# A nanobody against a PepSY-like protein, substitution by substitution

An aspartate sits in a surface loop of our target, offering a negative charge among small alanines and threonines. The target is a putative beta-lactamase-inhibitor-like, PepSY-like protein from Bacteroidota, possibly just one domain of it, and the binder is a nanobody.

Target sequence: MKFTMLFFVLALSSGYAQAQKLKESEVPAAVKSAFAKRFPAVKQATWSKENATAFEAEFAVNHLEQSANFDAAGTWLATETEIKKGDLPSAVQATLSKEFAGYKIEEAEKAETSTGVFYEVEVEKGKTTYEIQISPEGKVLSKKEEKEGAEKD

Starting nanobody: QVQLVESGGRLVQTGGSLRLSCAASGDIFNILTIGWFRQAPGKEREFVAAIRSNDGGTYYADSVAGRFTISRDNAKNTVALQMNSLKPEDTAIYYCAAHVVPRGGPVQYYWGQGTQVTVSS

Backbone model:
């Protein structure tokens, strides 16, 4: 199961090409405190540094894989929850069928932020894969092609 | 789209003080966190200090705690970093940075252009 990173717009390139796994002792106290307050029932999480500015916790709640991102100040940035492709809003499915005709949905996640929800969908056709961020109303927010062989890095 | 512009970097003596300012403009409605990073020659960019928008909570890297103070003027959309008891190891380019959540979309991260701080022996 892949965990999806937040999509960031950066003025300068990050030094993080891939997620850097962290021991719990390497996670800032503010981040751990914010995580514990938001997810009080979760006893164990895997931590990583996804980029220069965000820490990610990976965990499960009620058998669903989730991730949550926080910054060094302990600000909650997003929570992502794995969902079935059939649970995508009908407007999202319609946009995907129209704009990505012939692609198959490989993964779907519901992302929550302080201003609402959006969906992250991985679609694949042959060797071409896109990671798409899309609103509940079906508006494509971003599209990123995933290169074949990216996992080798 | 958010623009961040730093000012105030200059040459100061060891033990001296300096105040940096960062002006934020553009679509600043949903700044979640704003703060400072720095990059010394040959090193990776590192966190310095940040302030949360929702409650004003402040956070500092261990290397600057007790010497630096971050503050925010919401009326002017500016963030300041007061740096006291400066050491040569504080020499770096200081970057203003912000996490911004647009309406109905993913969080984005913005950097300023940077301002040079040099602390002489």
């Amino acid at each position: 199961m892949k965990f999806t990173m937040l999509f960031f717009v950066l003025a300068l390139s990050s030094g993080y090409a891939q997620a850097q796994k962290l021991k719990e002792s390497e996670v800032p106290a503010a981040v751990k405190s914010a995580f514990a307050k938001r997810f009080p029932a979760v006893k164990q999480a895997t931590w990583s540094k996804e980029n220069a500015t965000a820490f990610e916790a990976e965990f499960a709640v009620n058998h669903l894989e989730q991730s949550a991102n926080f910054d060094a100040a302990g600000t909650w940035l997003a929570t992502e929850t794995e969902i079935k492709k059939g649970d995508l809003p009908s407007a999202v499915q319609a946009t995907l069928s129209k704009e990505f005709a012939g692609y198959k949905i490989e993964e779907a996640e519901k992302a929550e932020t302080s201003t609402g929800v959006f969906y992250e969908v991985e679609v694949e056709k042959g060797k071409t894969t896109y990671e798409i961020q899309i609103s509940p109303e079906g508006k494509v927010l971003s599209k990123k092609e995933e290169k074949e062989g990216a996992e080798k890095d | 789209q958010v623009q961040l512009v730093e000012s105030g970097g200059r040459l100061v003596q060891t033990g001296g003080s300096l105040r940096l300012s960062c002006a934020a403009s553009g679509d600043i409605f949903n700044i979640l966190t704003i703060g400072w990073f720095r990059q010394a020659p040959g090193k990776e960019r590192e966190f310095v200090a940040a302030i949360r928008s929702n409650d004003g909570g402040t956070y500092y890297a261990d290397s600057v705690a007790g010497r630096f103070t971050i503050s925010r003027d919401n009326a002017k959309n500016t963030v300041a970093l007061q740096m006291n008891s400066l050491k040569p190891e504080d020499t770096a380019i200081y970057y203003c940075a912000a996490h911004v959540v647009p309406r109905g979309g993913p969080v984005q991260y913005y950097w300023g252009q940077g301002t040079q701080v040099t602390v002489s022996s």

All structures and binding outcomes here are computational estimates, and none has been measured. Numbering runs sequentially along each chain, not by an antibody scheme.

That aspartate is Asp71, hydrogen-bonded by the nanobody's Thr33 and His99. Each candidate is built from the template, the best design so far, and compared with it.

## Tyr59 to Trp, Pro102 to Asn

The binder's Tyr59, in CDR2, rests on the target's Ala30 and Ala73, while the backbone of Pro102, in CDR3, hydrogen-bonds to target Thr115. Upon these substitutions, the complex is predicted to form far less readily.

Both replacements keep those contacts, but binder Arg52 loses Ala73 and Thr75, and His99 loses its hydrogen bond to target Thr53. The cost may lie in these indirect losses.

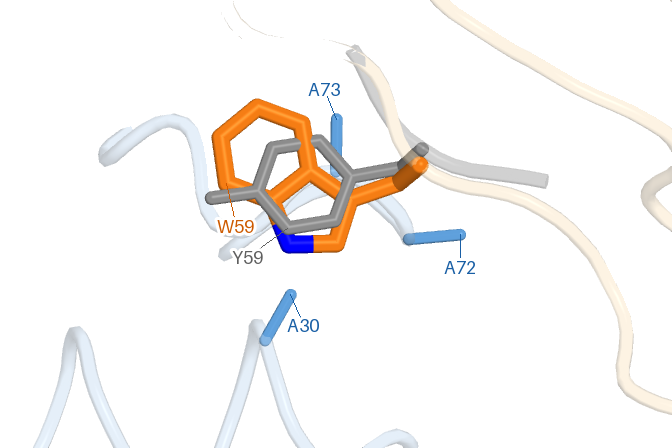
Tyr59 to Trp by Ala30, Ala72 and Ala73, with the old side chain gray, the new one orange and target residues blue. Only one of the repeated predictions is pictured each time, with dashes for its possible hydrogen bonds; the discussion ignores those that don't recur across predictions.

## Arg52 to Lys, Tyr59 to Phe, Val101 to His

Alongside Tyr59, this candidate changes Arg52, which hydrogen-bonds to the target's Ala73 backbone and lies against Thr75, and Val101, which touches Thr113 and Thr115. It is predicted to be a much weaker binder than the template.

Phe59 keeps both alanines, Lys52 merely touches Ala73, and His101 retains only Thr115. Lysine preserves the charge but lacks arginine's broad hydrogen-bonding tip, one possible contributor.

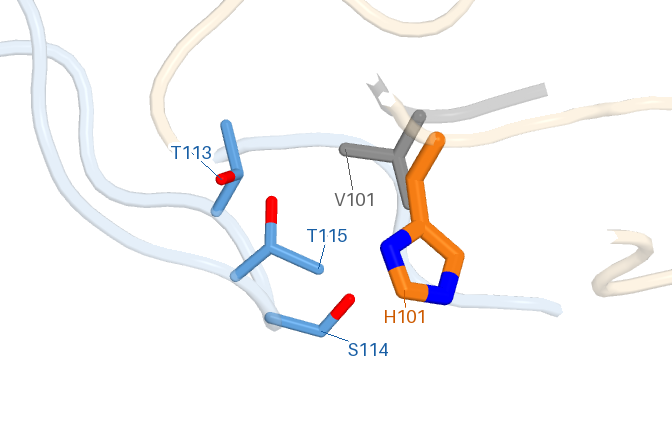
Val101 to His near target Thr113, Ser114 and Thr115.

## Val101 to Tyr, Pro102 to Asn

These CDR3 neighbors both meet the target's Thr115. As for replacing them together, the binder ends up binding far worse in the prediction.

No reliable pose emerges. A bulky ring and the loss of proline's rigidity could each unsettle the loop.

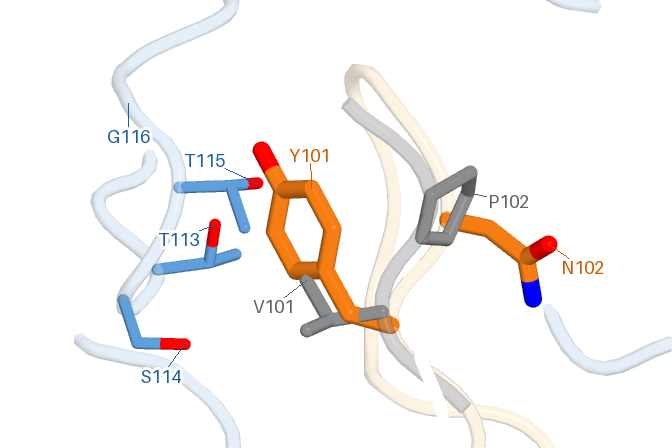
Val101 to Tyr and Pro102 to Asn, overlaid on the earlier pose by target Thr113 to Gly116.

## Tyr59 to Arg, Pro106 to Asn, Tyr109 to Phe

Besides Tyr59 on its alanines, this changes CDR3's Pro106, against target Phe118 and Gln133, and Tyr109, against Leu10 and Thr53. Predicted binding suffers badly.

The model cannot place this binder with confidence. Putting polar groups on largely nonpolar contacts at 59 and 106 is a plausible cause.

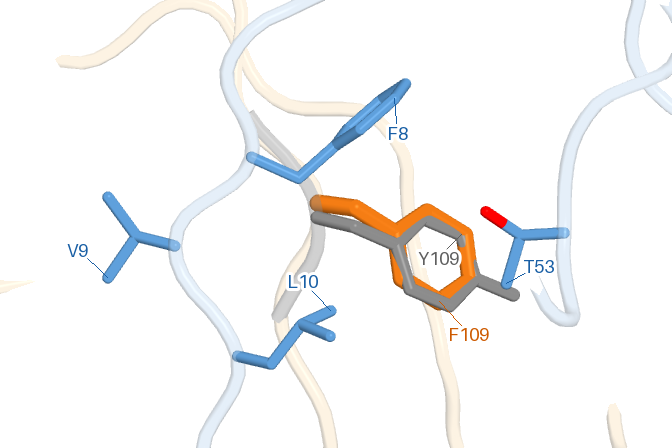
Tyr109 to Phe, overlaid on the earlier pose near target Phe8, Val9, Leu10 and Thr53.

## Leu32 to His, Tyr59 to Ile

Leu32, in CDR1, leans on the target's Thr75, and Tyr59 covers Ala30 and Ala73. The variant is expected to bind far worse.

Its position on the target is uncertain. Histidine is more polar than leucine and isoleucine is shorter than tyrosine, so either could loosen the packing.

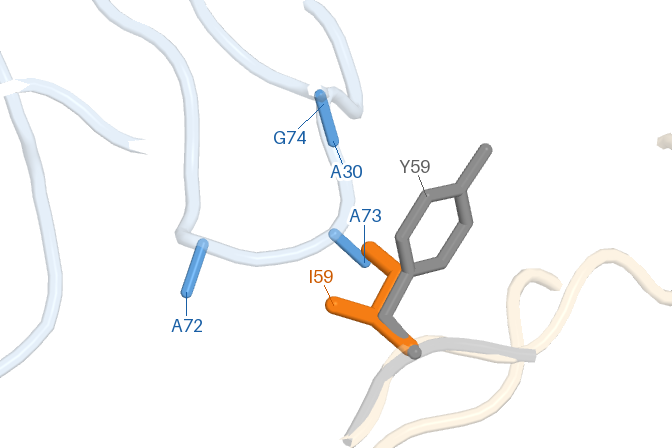
Tyr59 to Ile, overlaid on the earlier pose by target Ala30, Ala72, Ala73 and Gly74.

## Gly105 to Arg, Val107 to Leu, Tyr109 to Arg

In CDR3, Gly105 grazes target Thr113, Thr115, Phe118 and Leu141, Val107 sits on Leu77, and Tyr109 meets Leu10 and Thr53. Given these substitutions, computed binding drops sharply.

No convincing complex appears. Two long, charged side chains may be hard to accommodate beside this partly greasy surface.

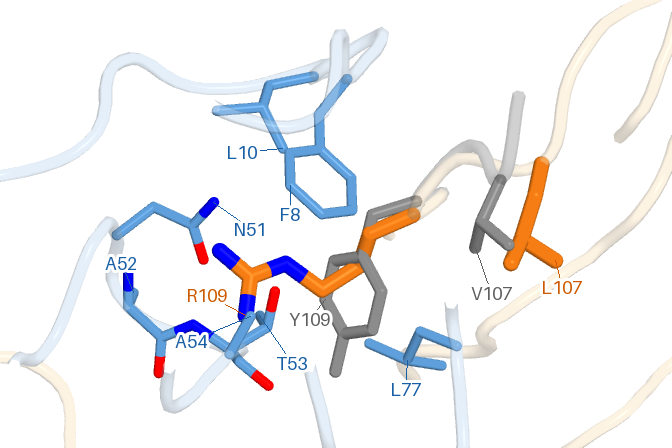
Tyr109 to Arg and Val107 to Leu, overlaid on the earlier pose near target Leu10, Thr53 and Leu77.

## Ala50 to Gly, Tyr59 to Leu, His99 to Gly

Ala50, in CDR2, brushes the target's Ala73, which Tyr59 also touches. His99, in CDR3, hydrogen-bonds to Thr53 and Asp71 and presses against Leu77. With all three replaced, the modelled complex forms far less readily.

The pose is unresolved. Glycine cannot make histidine's side-chain bonds, so position 99 is a natural suspect, though it does not change alone.

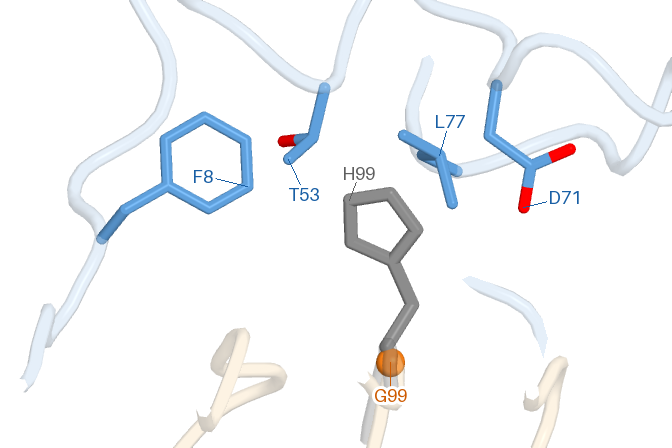
His99 to Gly, overlaid on the earlier pose by target Phe8, Thr53, Asp71 and Leu77.

## Gly104 to Pro, Val107 to Ile

The backbone of Gly104 hydrogen-bonds to the target's Thr115, and Val107 contacts Leu77. This variant is computed to be much weaker than its template.

It too lacks a dependable pose. Proline restricts the backbone and has no amide hydrogen, which may disrupt the loop.

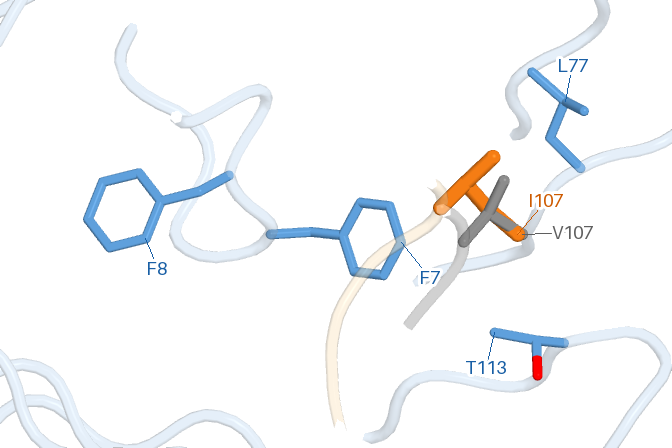
Val107 to Ile near target Phe7, Phe8, Leu77 and Thr113.

## Tyr59 to Trp, Pro102 to Phe

Again the starting points are Tyr59 on the target's alanines and Pro102 bonded to Thr115. With larger rings at both, the binder ends up with far worse predicted binding.

Trp59 adds Ala72, and Phe102 keeps the backbone bond, so the contacts do not explain the decline.

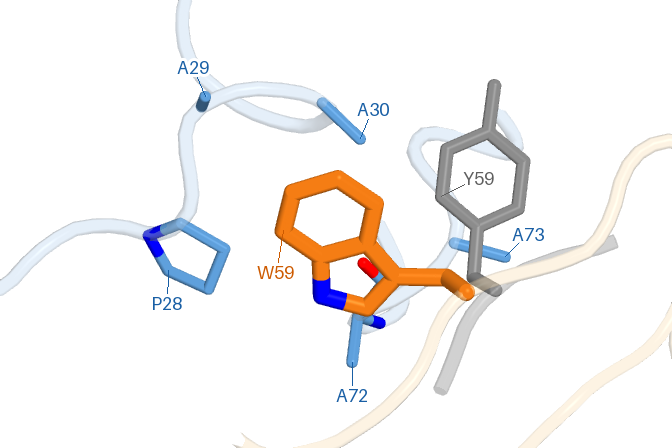
Tyr59 to Trp beside target Pro28, Ala29, Ala30, Ala72 and Ala73.

## Asn54 to Ala

Asn54, in CDR2, has no lasting contact with the target. On this substitution, modelled binding suffers heavily.

The binder no longer docks with confidence, and no direct contact accounts for that. Asparagine often stabilizes turns, so it may help shape CDR2.

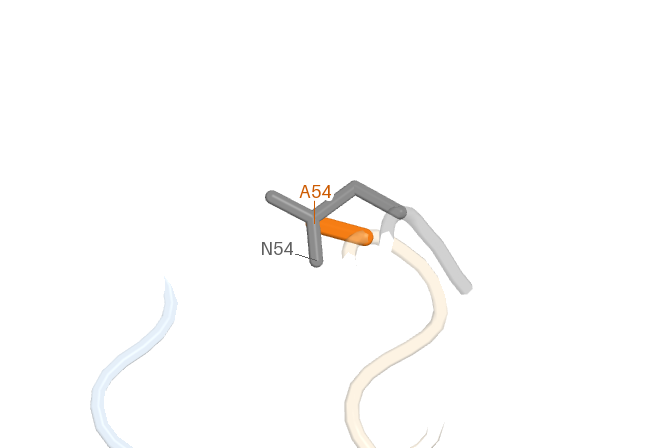
Asn54 to Ala, with no target residue close enough to draw.

## Tyr109 to Val

Tyr109 lies against the target's Leu10 and Thr53. The valine variant is expected to bind better, and it becomes the template.

Val109 only skims Thr53, yet binder Val107 now reaches Leu10 and forms a backbone hydrogen bond with Ala11. Removing the ring may let that target segment settle against CDR3.

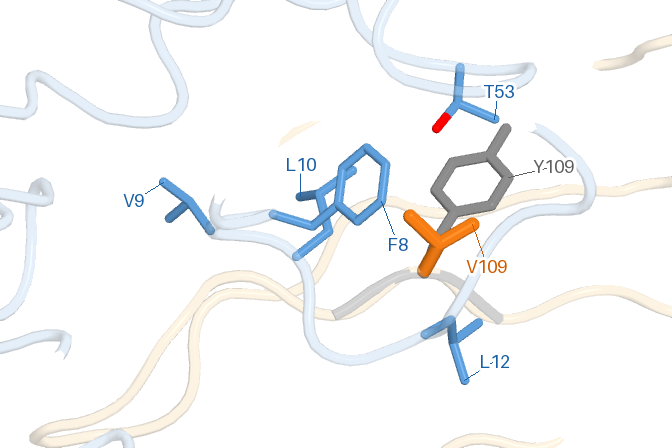
Tyr109 to Val near target Phe8, Val9, Leu10, Leu12 and Thr53.

## Tyr59 to Met, Val107 to Tyr

Tyr59 still covers Ala30 and Ala73, and Val107 engages the target's Leu10, Ala11 and Leu77. Predicted binding stays about level, so the template is unchanged.

Met59 keeps both alanines. Tyr107 holds Leu77 but trades Leu10 and Ala11 for Phe8, Asn69 and Ala78, perhaps an even exchange.

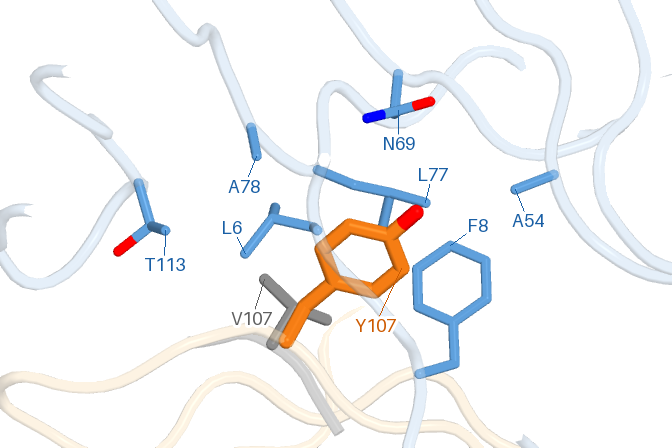
Val107 to Tyr among target residues including Phe8, Asn69, Leu77 and Ala78.

## Arg103 to Gln, Gly104 to Tyr

In this template, CDR3's Arg103 and Gly104 touch target Thr115 only lightly, and Gly104 also grazes Leu141. Upon these substitutions, the complex is predicted to form more readily, and both are carried forward.

Gln103 hydrogen-bonds to Thr115 through its backbone, Tyr104 finds no stable partner, and Tyr59 gains target Pro28 and Ala72. A better-seated loop could explain the gain, but neither substitution is tested alone.

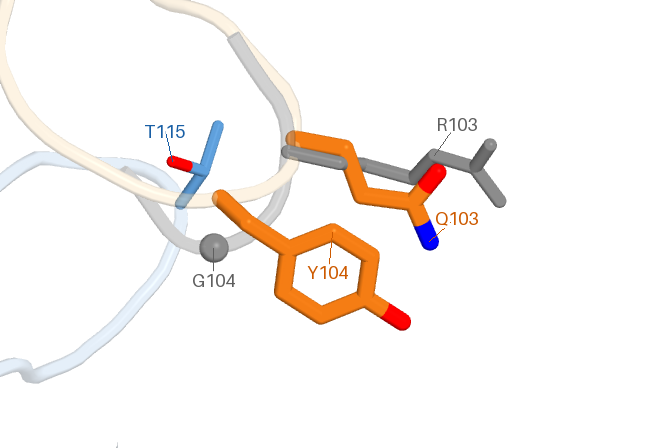
Gly104 to Tyr and Arg103 to Gln near target Thr115.

## Ile28 to Thr, Tyr59 to Phe, Tyr104 to Glu

Ile28, in CDR1, and Tyr104 make no persistent target contact, while Tyr59 touches Pro28, Ala30, Ala72 and Ala73. This variant is predicted to be the stronger binder and takes over as template.

Thr28 remains off the interface, Phe59 keeps Ala30 and Ala73, and Val107 regains Leu10. Glu104 rests on the target's Leu141 and forms a salt bridge with Lys139, despite the like-charged Glu137 nearby. That bridge is an appealing explanation, though the credit is shared.

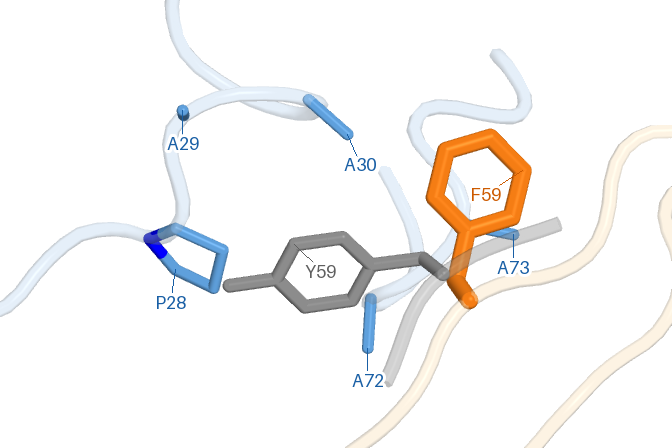
Tyr59 to Phe beside target Pro28, Ala29, Ala30, Ala72 and Ala73.

## Val107 to Gln

Val107 nestles against the target's Leu10 and Leu77. With glutamine there, the binder ends up binding far worse in the model.

Gln107 keeps only Leu77, and binder Pro106 loses its contact with target Val9. A polar amide likely suits these leucines poorly.

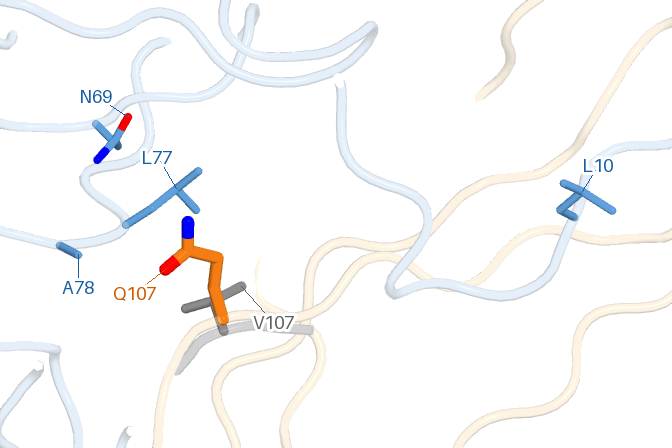
Val107 to Gln near target Leu10, Asn69, Leu77 and Ala78.

## Phe59 to Tyr, His99 to Arg, Glu104 to Gly

Phe59 lies on the target's alanines, His99 bridges Thr53 and Asp71, and Glu104 pairs with Lys139. Computed binding suffers greatly.

Tyr59 keeps the alanines, Arg99 bonds to Thr53 and forms a salt bridge with Asp71, and Gly104 and Gln103 bond to Thr115. However, the Lys139 bridge disappears, as do the Pro106 and Val107 contacts with Val9 and Leu10. The new bonds apparently cannot compensate.

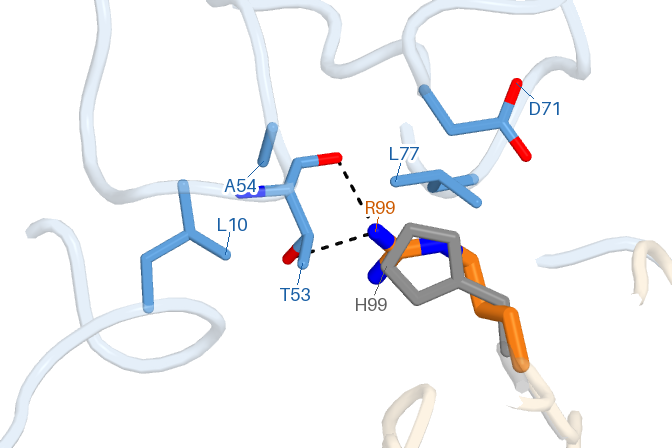
His99 to Arg among target Leu10, Thr53, Ala54, Asp71 and Leu77.

## His99 to Asn

His99 hydrogen-bonds to target Thr53 and Asp71 and contacts Leu77. The asparagine variant is expected to bind far worse.

Asn99 retains only Leu77, the pose shifts, and the contacts with Val9 and Leu10 are lost. Asparagine is probably too short to span both polar partners.

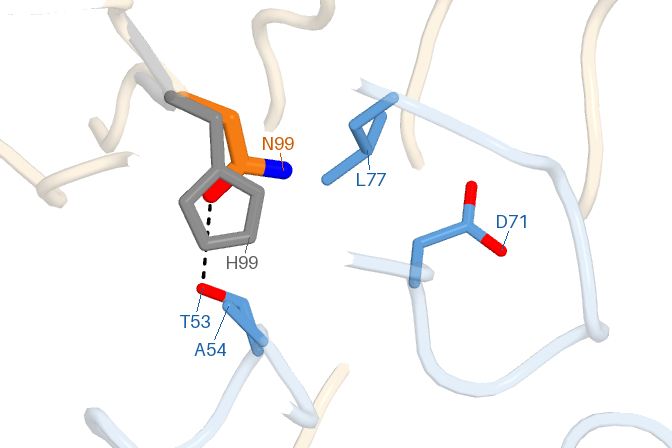
His99 to Asn near target Thr53, Ala54, Asp71 and Leu77, with the old binder overlaid on the new pose.

## What this target wants

The best design carries Thr28, Phe59, Gln103, Glu104 and Val109. It has a confidently modelled interface and is predicted to bind far better than the starting nanobody.

Final nanobody: QVQLVESGGRLVQTGGSLRLSCAASGDTFNILTIGWFRQAPGKEREFVAAIRSNDGGTFYADSVAGRFTISRDNAKNTVALQMNSLKPEDTAIYYCAAHVVPQEGPVQVYWGQGTQVTVSS

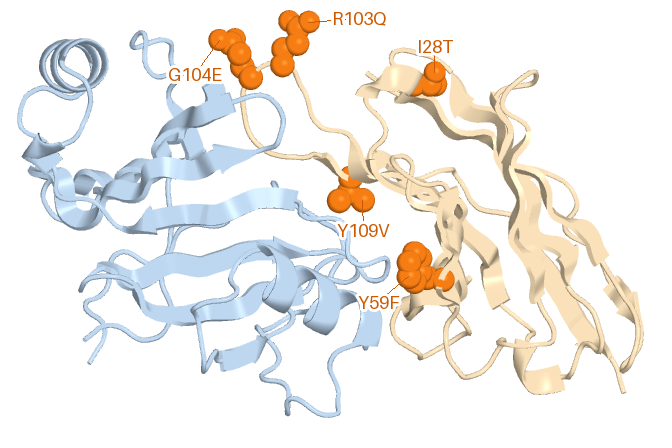
The final complex, with the target pale blue, the binder pale orange and side chains that differ from the start as orange spheres.

The predictions favor a polar anchor: binder His99 bonded to the target's Thr53 and Asp71, Thr33 to Asp71 and Thr75, and Arg52 to the Ala73 backbone. Around it, Leu32 packs against Thr75, Phe59 against Ala30 and Ala73, and the framework's Phe37, Phe47 and Trp111 against Thr53 or Ala72.

In CDR3, they favor keeping Val101 and Pro102 at the target's Thr115, and Pro106 against Val9, Phe118 and Gln133. Position 107 suits a hydrophobic side chain on the target's leucines, and 109 does better with valine than tyrosine. Glutamate at 104, facing Lys139, belongs to a favored combination.

They disfavor glutamine at 107, asparagine at 99 and alanine at 54, even though Asn54 makes no steady contact. Every candidate that replaces Val101 or Pro102 also fares badly in the predictions, although always alongside other substitutions.